Nanobody substitutions against a DUF4325 domain-containing protein from the Terrabacteria group

Target sequence (possibly a single domain of the protein): MSNNEIKINIYNEVGGSAAVSDTDGQKVFEKINKALKAGNSVLLDFVNIDMVISAFLNTAVGQLYKENYSVEFLRSNVKTTNMKKDDWDILATVLKRAKEYYQNPEYREKLDEALKEELDNG

Starting nanobody (numbered sequentially along the chain): QVQLQESGGGLVQPGGSLRLSCAASGRIYRIIEASWFRQAPGKEREFVATANWGTGRTFYADSVQGRFTVSRDNAKNTVYLQMNSLKPEDTAVYYCAIDDIFSPSGEALYWGQGTQVTVSS

The two are predicted to dock like this:
Amino acid sequence: MSNNEIKINIYNEVGGSAAVSDTDGQKVFEKINKALKAGNSVLLDFVNIDMVISAFLNTAVGQLYKENYSVEFLRSNVKTTNMKKDDWDILATVLKRAKEYYQNPEYREKLDEALKEELDNG
Amino acid sequence: QVQLQESGGGLVQPGGSLRLSCAASGRIYRIIEASWFRQAPGKEREFVATANWGTGRTFYADSVQGRFTVSRDNAKNTVYLQMNSLKPEDTAVYYCAIDDIFSPSGEALYWGQGTQVTVSS
Repeated sequence: MSNNEIKINIYNEVGGSAAVSDTDGQKVFEKINKALKAGNSVLLDFVNIDMVISAFLNTAVGQLYKENYSVEFLRSNVKTTNMKKDDWDILATVLKRAKEYYQNPEYREKLDEALKEELDNG
Repeated sequence: QVQLQESGGGLVQPGGSLRLSCAASGRIYRIIEASWFRQAPGKEREFVATANWGTGRTFYADSVQGRFTVSRDNAKNTVYLQMNSLKPEDTAVYYCAIDDIFSPSGEALYWGQGTQVTVSS
């Protein structure tokens, strides 16, 4: 029965037009996670946000892939609005990496092997 | 498990220059985004600058724009902050945060001890 959409205004959560703090990212993550666990969906509203860095998005949204949510559930229940294209591109990269990292153990092993080779050659 | 070490700080006169380094070690492949923060005594940590080499975007706090530049050397897994025209209000401990192309969420939360920049008055 709980299927409301919880709107999270990013400007209000970060206290300004720049989403550049991992601490603020953690606050947003906790609000998303709480809403999802209560059976609600979430709309992240980026109105009046001029700048987003990947550290914020990794913390706020990428962390959700550590929780026991499916990718399909997250795509259906966590949406964004008013994101500038460049910021959306950063988010897309963050989500792709989070999915691959947490759900593909062979991918992590291949990364470790590539890194080891680079250190040996450097 | 990424470890960061900031260096290059020191005492400098107003108008002077410093180049800070942020060396990354551990599970890192290629730095795609780097951000610099600073914290003066008794103040909250504040954002200074960021560069994202995947998107090509850079962004600087108004207080440092035109004076500071972020760059990287991927062969050394090192990021730099070039600070020119330094002012007393730039005095702070400077910290870096790095995002690797393959790092998942939260990896940019690694902070070293920072490096002290003091612009004498």

All structures and binding changes here were computed from predicted interfaces, and none was measured.

Candidate 1. F59M in CDR2 was predicted to destabilize the complex. In the starting design, the first baseline, F59 lay against M51 in a target loop. With methionine, the nanobody could not be placed reliably. A flexible chain may support M51 less well than a broad aromatic ring.

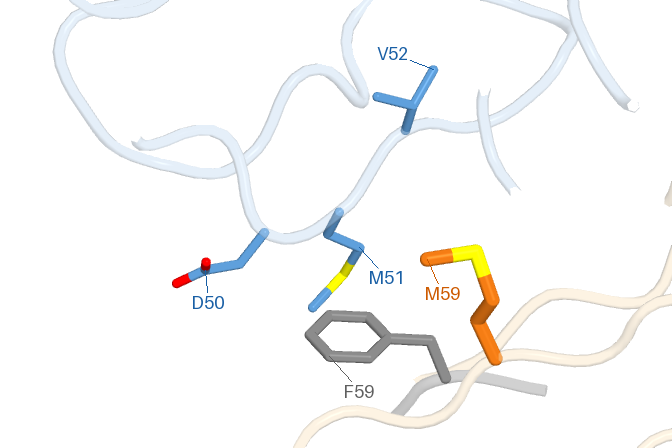
F59M beside target D50, M51 and V52, with the old side chain gray, the new one orange and target residues blue. Here and below, any dashes link polar atoms that lie close in one sampled model; the text goes by what most predictions agree on, which may be fewer bonds.

Candidate 2. With P104M/L109R in CDR3, predicted binding was greatly reduced. P104 had rested on target Y101 and L109 on target D22. Although arginine might seem suited to a nearby aspartate, no trustworthy binding arrangement emerged, and either substitution could have been responsible.

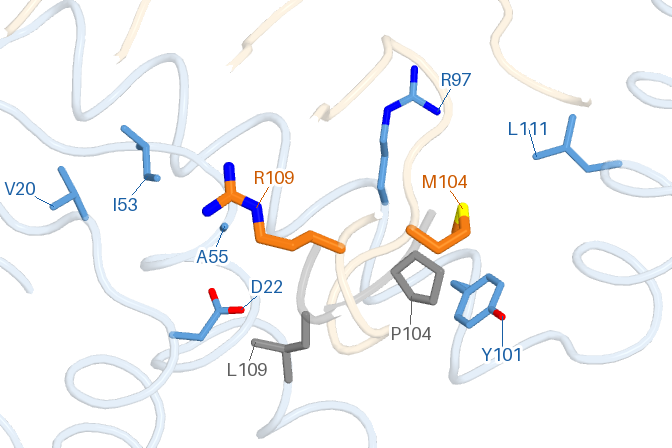
P104M/L109R with nearby target residues, including D22, A55 and Y101.

Candidate 3. N52I in CDR2 was expected to give a weaker binder. N52 only grazed target I90, and isoleucine left the position of the nanobody uncertain. So slight a contact explained little, though a branched, nonpolar side chain may fit this part of the loop poorly.

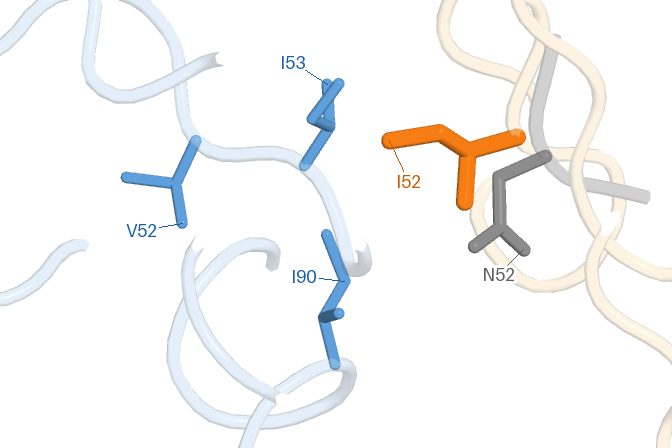
N52I near target V52, I53 and I90.

Candidate 4. Predicted binding improved with T55V in CDR2. T55 had scarcely reached target I90, whereas valine packed against both D89 and I90 on that helix. Exchanging a hydroxyl for a methyl group preserves the shape, and probably gave I90 a better nonpolar partner. This became the baseline.

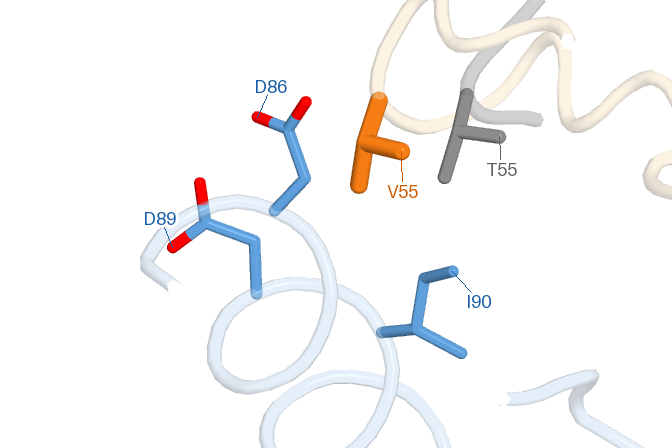
T55V alongside target D86, D89 and I90.

Candidate 5. E33M in CDR1 was predicted to destabilize the complex severely. E33 lay against target I53 and S54 and hydrogen-bonded to both the side chain and backbone of S54. Methionine has similar reach but no carboxylate, which may explain why no reliable complex was found.

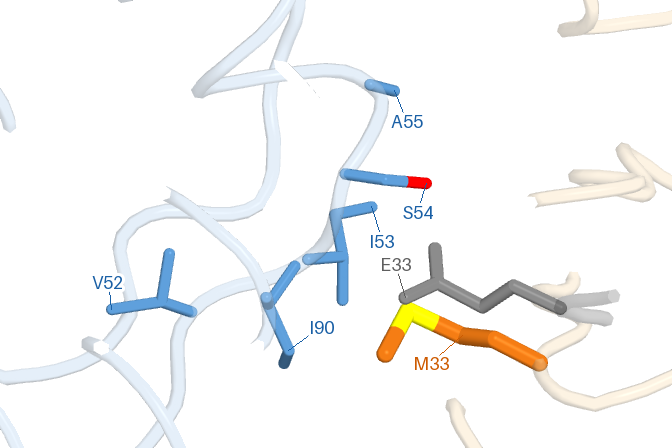
E33M near target I53, S54 and A55.

Candidate 6. For E33L, predicted binding was far weaker. Here too the model could not settle on a placement. Leucine could in principle cover target I53, but it cannot hydrogen-bond through its side chain, suggesting again that the polar contacts with target S54 mattered.

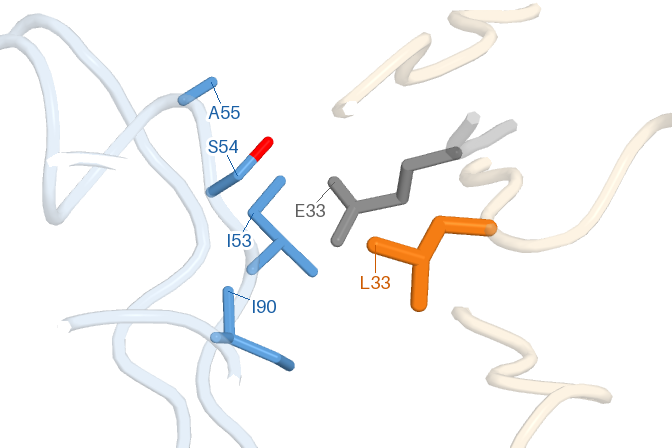
E33L near target I53, S54, A55 and I90.

Candidate 7. E33P/N52D was expected to be a much weaker binder. It removed the carboxylate that held target S54 and put a charge at position 52, which in this baseline packed on target I90. The binding geometry became uncertain. Losing E33 could have sufficed, so the effect of N52D remained unknown.

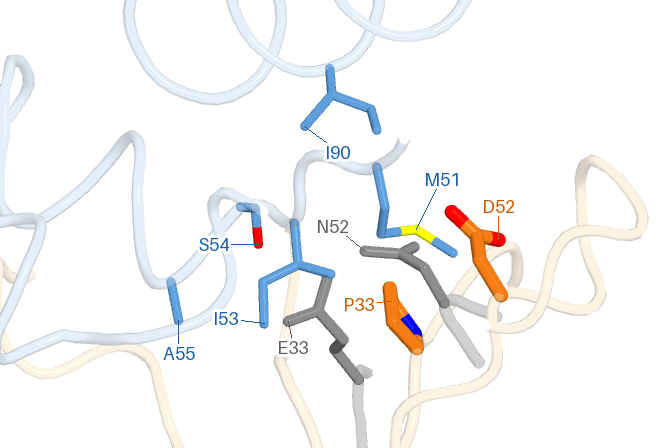
E33P/N52D with target M51, I53, S54, A55 and I90.

Candidate 8. Y29G/S35Q in CDR1 reduced predicted binding. Glycine gave up the packing of Y29 on target L115, while glutamine made fuller contact with target I53 than serine had. Nanobody S105 also lost its hydrogen bond to the backbone of target V94. The losses may have outweighed the added packing, but neither substitution was tested alone.

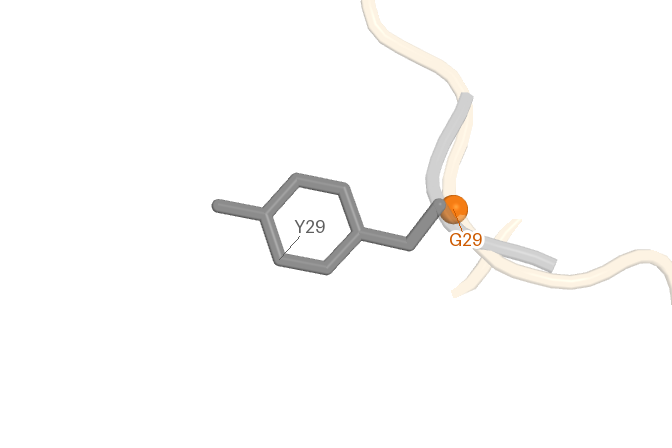
Y29G, with the old nanobody overlaid on the new pose and no target residue close enough to draw.

Candidate 9. Predicted binding fell sharply with R57E/G106P. In CDR2, R57 had packed on target M51 and D86, hydrogen-bonded to the backbone of V52 and formed a salt bridge with D87. In CDR3, G106 only brushed target N58, Q63 and Y102. No dependable pose remained. Glutamate was probably repelled by the aspartates, and proline may also have strained CDR3.

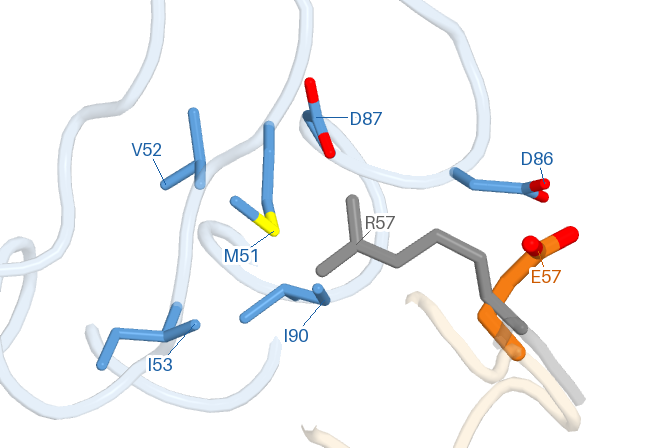
R57E near target M51, V52, D86 and D87.

Candidate 10. A108F/L109I in CDR3 was predicted to stabilize the complex greatly. A108 had hardly touched target D22, whereas F108 packed against target R97 and Y101, both good partners for an aromatic ring. I109 kept the contact that leucine made with target A55. The pose shifted, and the backbone of nanobody P104, S105 and G106 now hydrogen-bonded to target Y101. P104 no longer packed on that tyrosine, and the hydrogen bonds from nanobody D100 to target R97 and from S105 to target V94 disappeared. The pair apparently seated CDR3 better and was carried forward as the baseline.

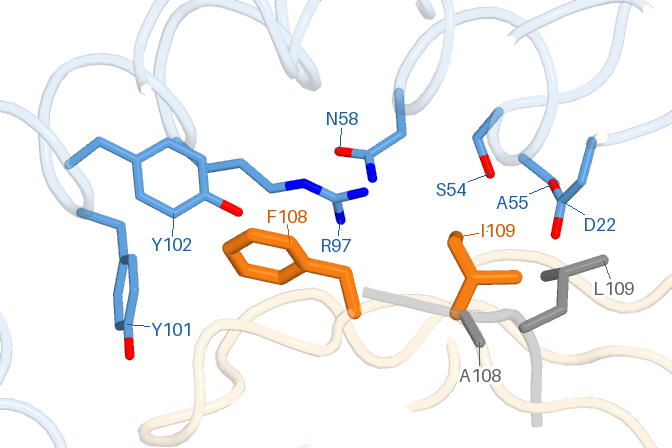
A108F/L109I among target D22, A55, N58, R97 and Y101.

Candidate 11. F59I/P104G gave weaker predicted binding. I59 still met target M51, and G104 kept the backbone hydrogen bond to target Y101. Nanobody F108 gained contact with target Y102, but nanobody T50 lost M51. Thinner coverage of M51 or a more flexible CDR3 could account for the decline.

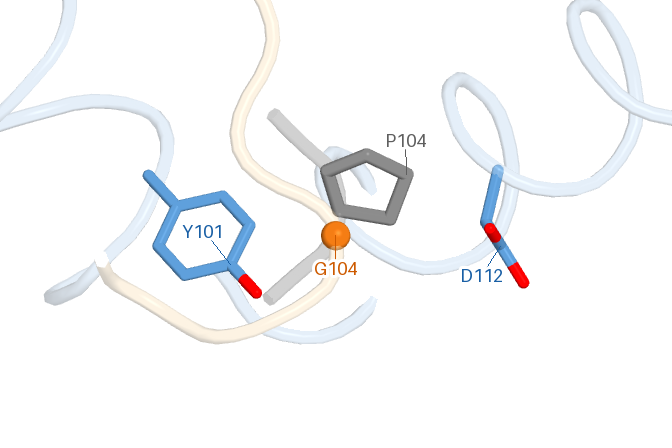
P104G near target Y101 and D112.

Candidate 12. V55T/D99S was predicted to destabilize the complex substantially. The restored threonine packed on target D86 instead of D89 and I90. In CDR3, D99 had hydrogen-bonded to target S54 and formed a salt bridge with R97, while serine only skimmed S54. As the pose moved, nanobody F47 and N52 lost their packing on target M51 and I90, respectively, and R57 switched its hydrogen bond from the backbone of target V52 to that of D50. Undoing the earlier gain and removing the salt bridge probably both contributed.

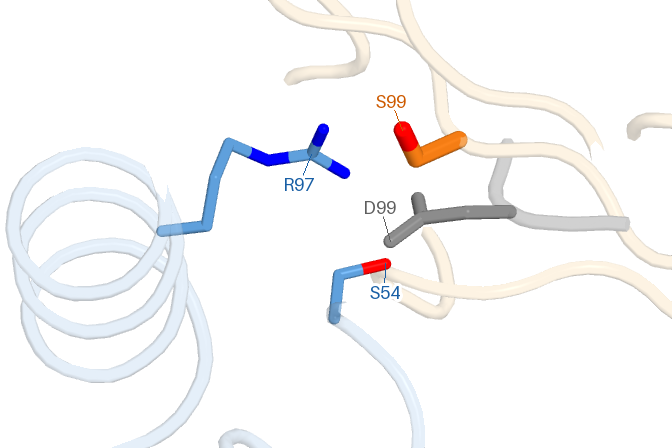
D99S beside target S54 and R97.

Candidate 13. With S105V/I109L, the nanobody was expected to be a far weaker binder. V105 lost the backbone hydrogen bond to target Y101 and lay only loosely near target N58 and Y102. L109 made no consistent contact, where isoleucine had packed on target A55. In the altered pose, nanobody P104 and G106 also lost their bonds to Y101, and F108 left target R97. The earlier contacts of P104 and D100 returned, suggesting that CDR3 had slipped toward its former arrangement.

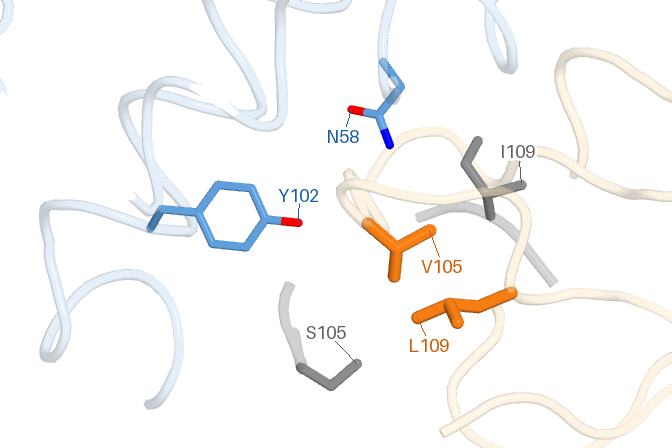
S105V/I109L near target N58 and Y102, with the old nanobody overlaid on the new pose.

Candidate 14. Predicted binding was reduced by I28P/I109L. In CDR1, P28 reached target L115, where isoleucine had made no lasting contact, but L109 again lost target A55. The pose shifted, and residues 104 to 106 lost their backbone bonds to target Y101, although P104, S105 and F108 found new packing. The recurrence suggested that isoleucine at 109 helped position CDR3, though I109L was never tested alone.

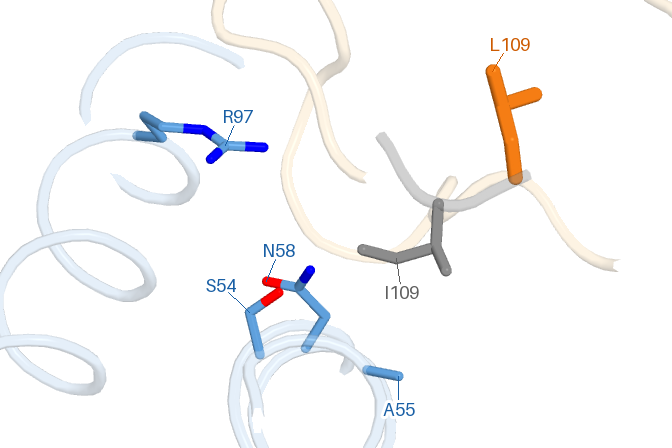
I109L near target S54, A55, N58 and R97.

Candidate 15. Y29R/F59Y left predicted binding essentially unchanged. Y29 had packed against and hydrogen-bonded to target D112, and arginine formed no stable contact despite its opposite charge. Y59 still lay on target M51, while nanobody F108 lost its packing on target Y101. Unless opposing effects cancelled, Y29 was dispensable and either aromatic ring served at 59. The baseline was kept.

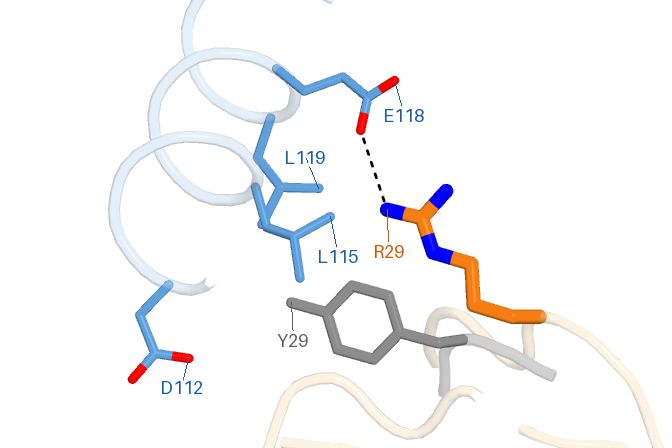
Y29R with target D112, L115, E118 and L119.

Candidate 16. S103R in CDR3 made predicted binding much weaker. Serine had only glanced off target Y101, whereas arginine packed on target L111 and L115 and formed a salt bridge with D112. The pose shifted, however: nanobody P104 and S105 lost their backbone bonds to Y101, and framework F37 lost target V20. Fresh contacts from P104 and D100 did not compensate. The long side chain seemed to gain its partners by displacing more valuable interactions.

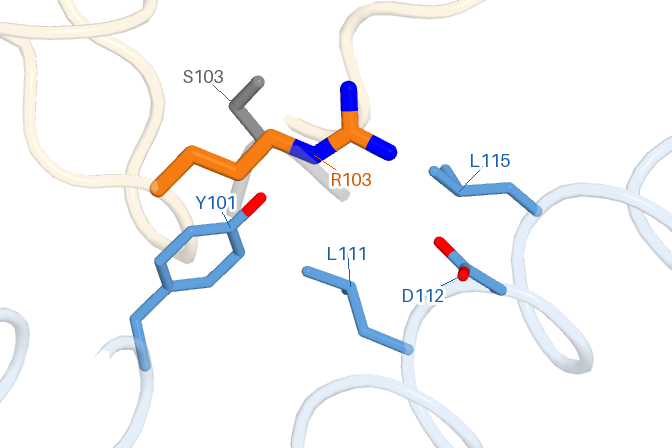
S103R near target Y101, L111, D112 and L115.

Candidate 17. I101L/P104E in CDR3 was expected to be a stronger binder. Like the isoleucine before it, L101 only lightly touched target T93 and R97, and E104 kept the backbone hydrogen bond to target Y101. These unchanged contacts explained neither the gain nor which substitution supplied it. The candidate became the baseline.

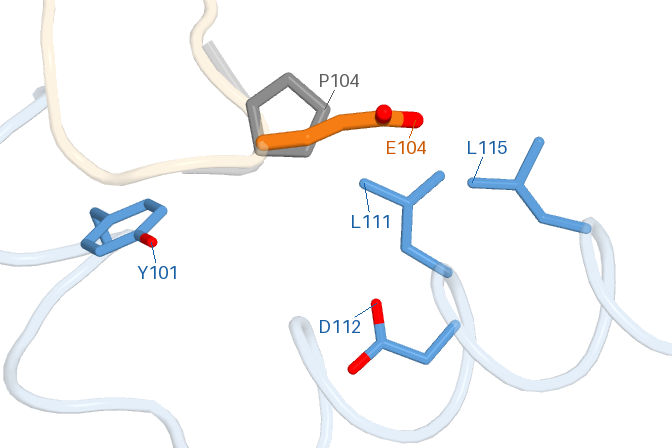
P104E near target Y101, L111, D112 and L115.

Candidate 18. D99S/D100P greatly reduced predicted binding. S99 hydrogen-bonded to target R97 but lacked the salt bridge and the bond to target S54. P100 made a backbone hydrogen bond to R97, which D100 had only grazed, and nanobody I109 lost its packing on target N58. Neutral hydrogen bonds may have been a poor exchange for negative charge beside R97, though proline could also have distorted the loop.

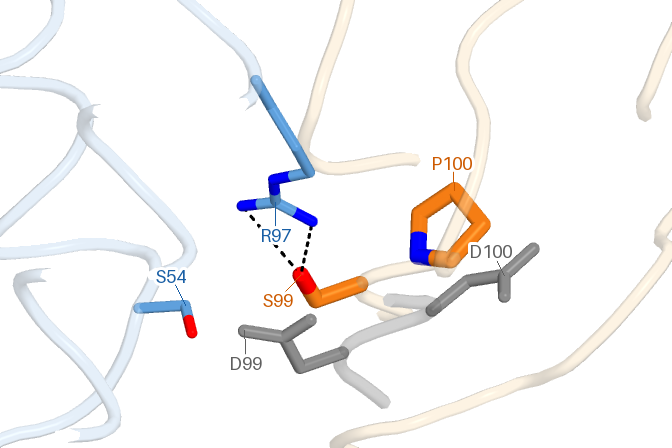
D99S/D100P beside target S54 and R97.

Candidate 17 was the best design overall, carrying T55V/I101L/P104E/A108F/L109I. Its interface was modelled with confidence, and its predicted binding was far stronger than that of the starting nanobody.

Final sequence: QVQLQESGGGLVQPGGSLRLSCAASGRIYRIIEASWFRQAPGKEREFVATANWGVGRTFYADSVQGRFTVSRDNAKNTVYLQMNSLKPEDTAVYYCAIDDLFSESGEFIYWGQGTQVTVSS

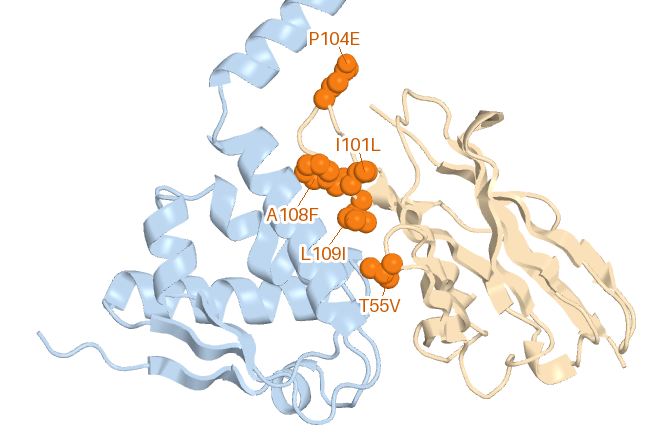
The final complex, with the target pale blue, the nanobody pale orange and side chains that differ from the start shown as orange spheres.

For this target, the predictions favored keeping the charged anchors of the nanobody: E33 at target S54, D99 at target S54 and R97, and R57 at target D87. The evidence was clearest for E33, since D99 and R57 were changed only alongside other residues.

Around those anchors, the predictions favored nonpolar packing: an aromatic ring at 59 on target M51, valine at 55 on target I90, and phenylalanine at 108 on target R97 and Y101, paired with isoleucine at 109 on target A55 and N58. The best design also held the backbone of residues 104 to 106 against target Y101, and combined L101 with E104 for a gain that remained unexplained. Nanobody F37 and F47 covered target V20, T50 met target I53 and F102 met target L111, but these positions were never varied.

The predictions argued against nonpolar residues at 33, isoleucine at 52, methionine at 59 and arginine at 103. Less certainly, they disfavored glutamate at 57, serine at 99 and a return to leucine at 109. New contacts, even a salt bridge, did not improve predicted binding when CDR3 lost backbone hydrogen bonds to target Y101.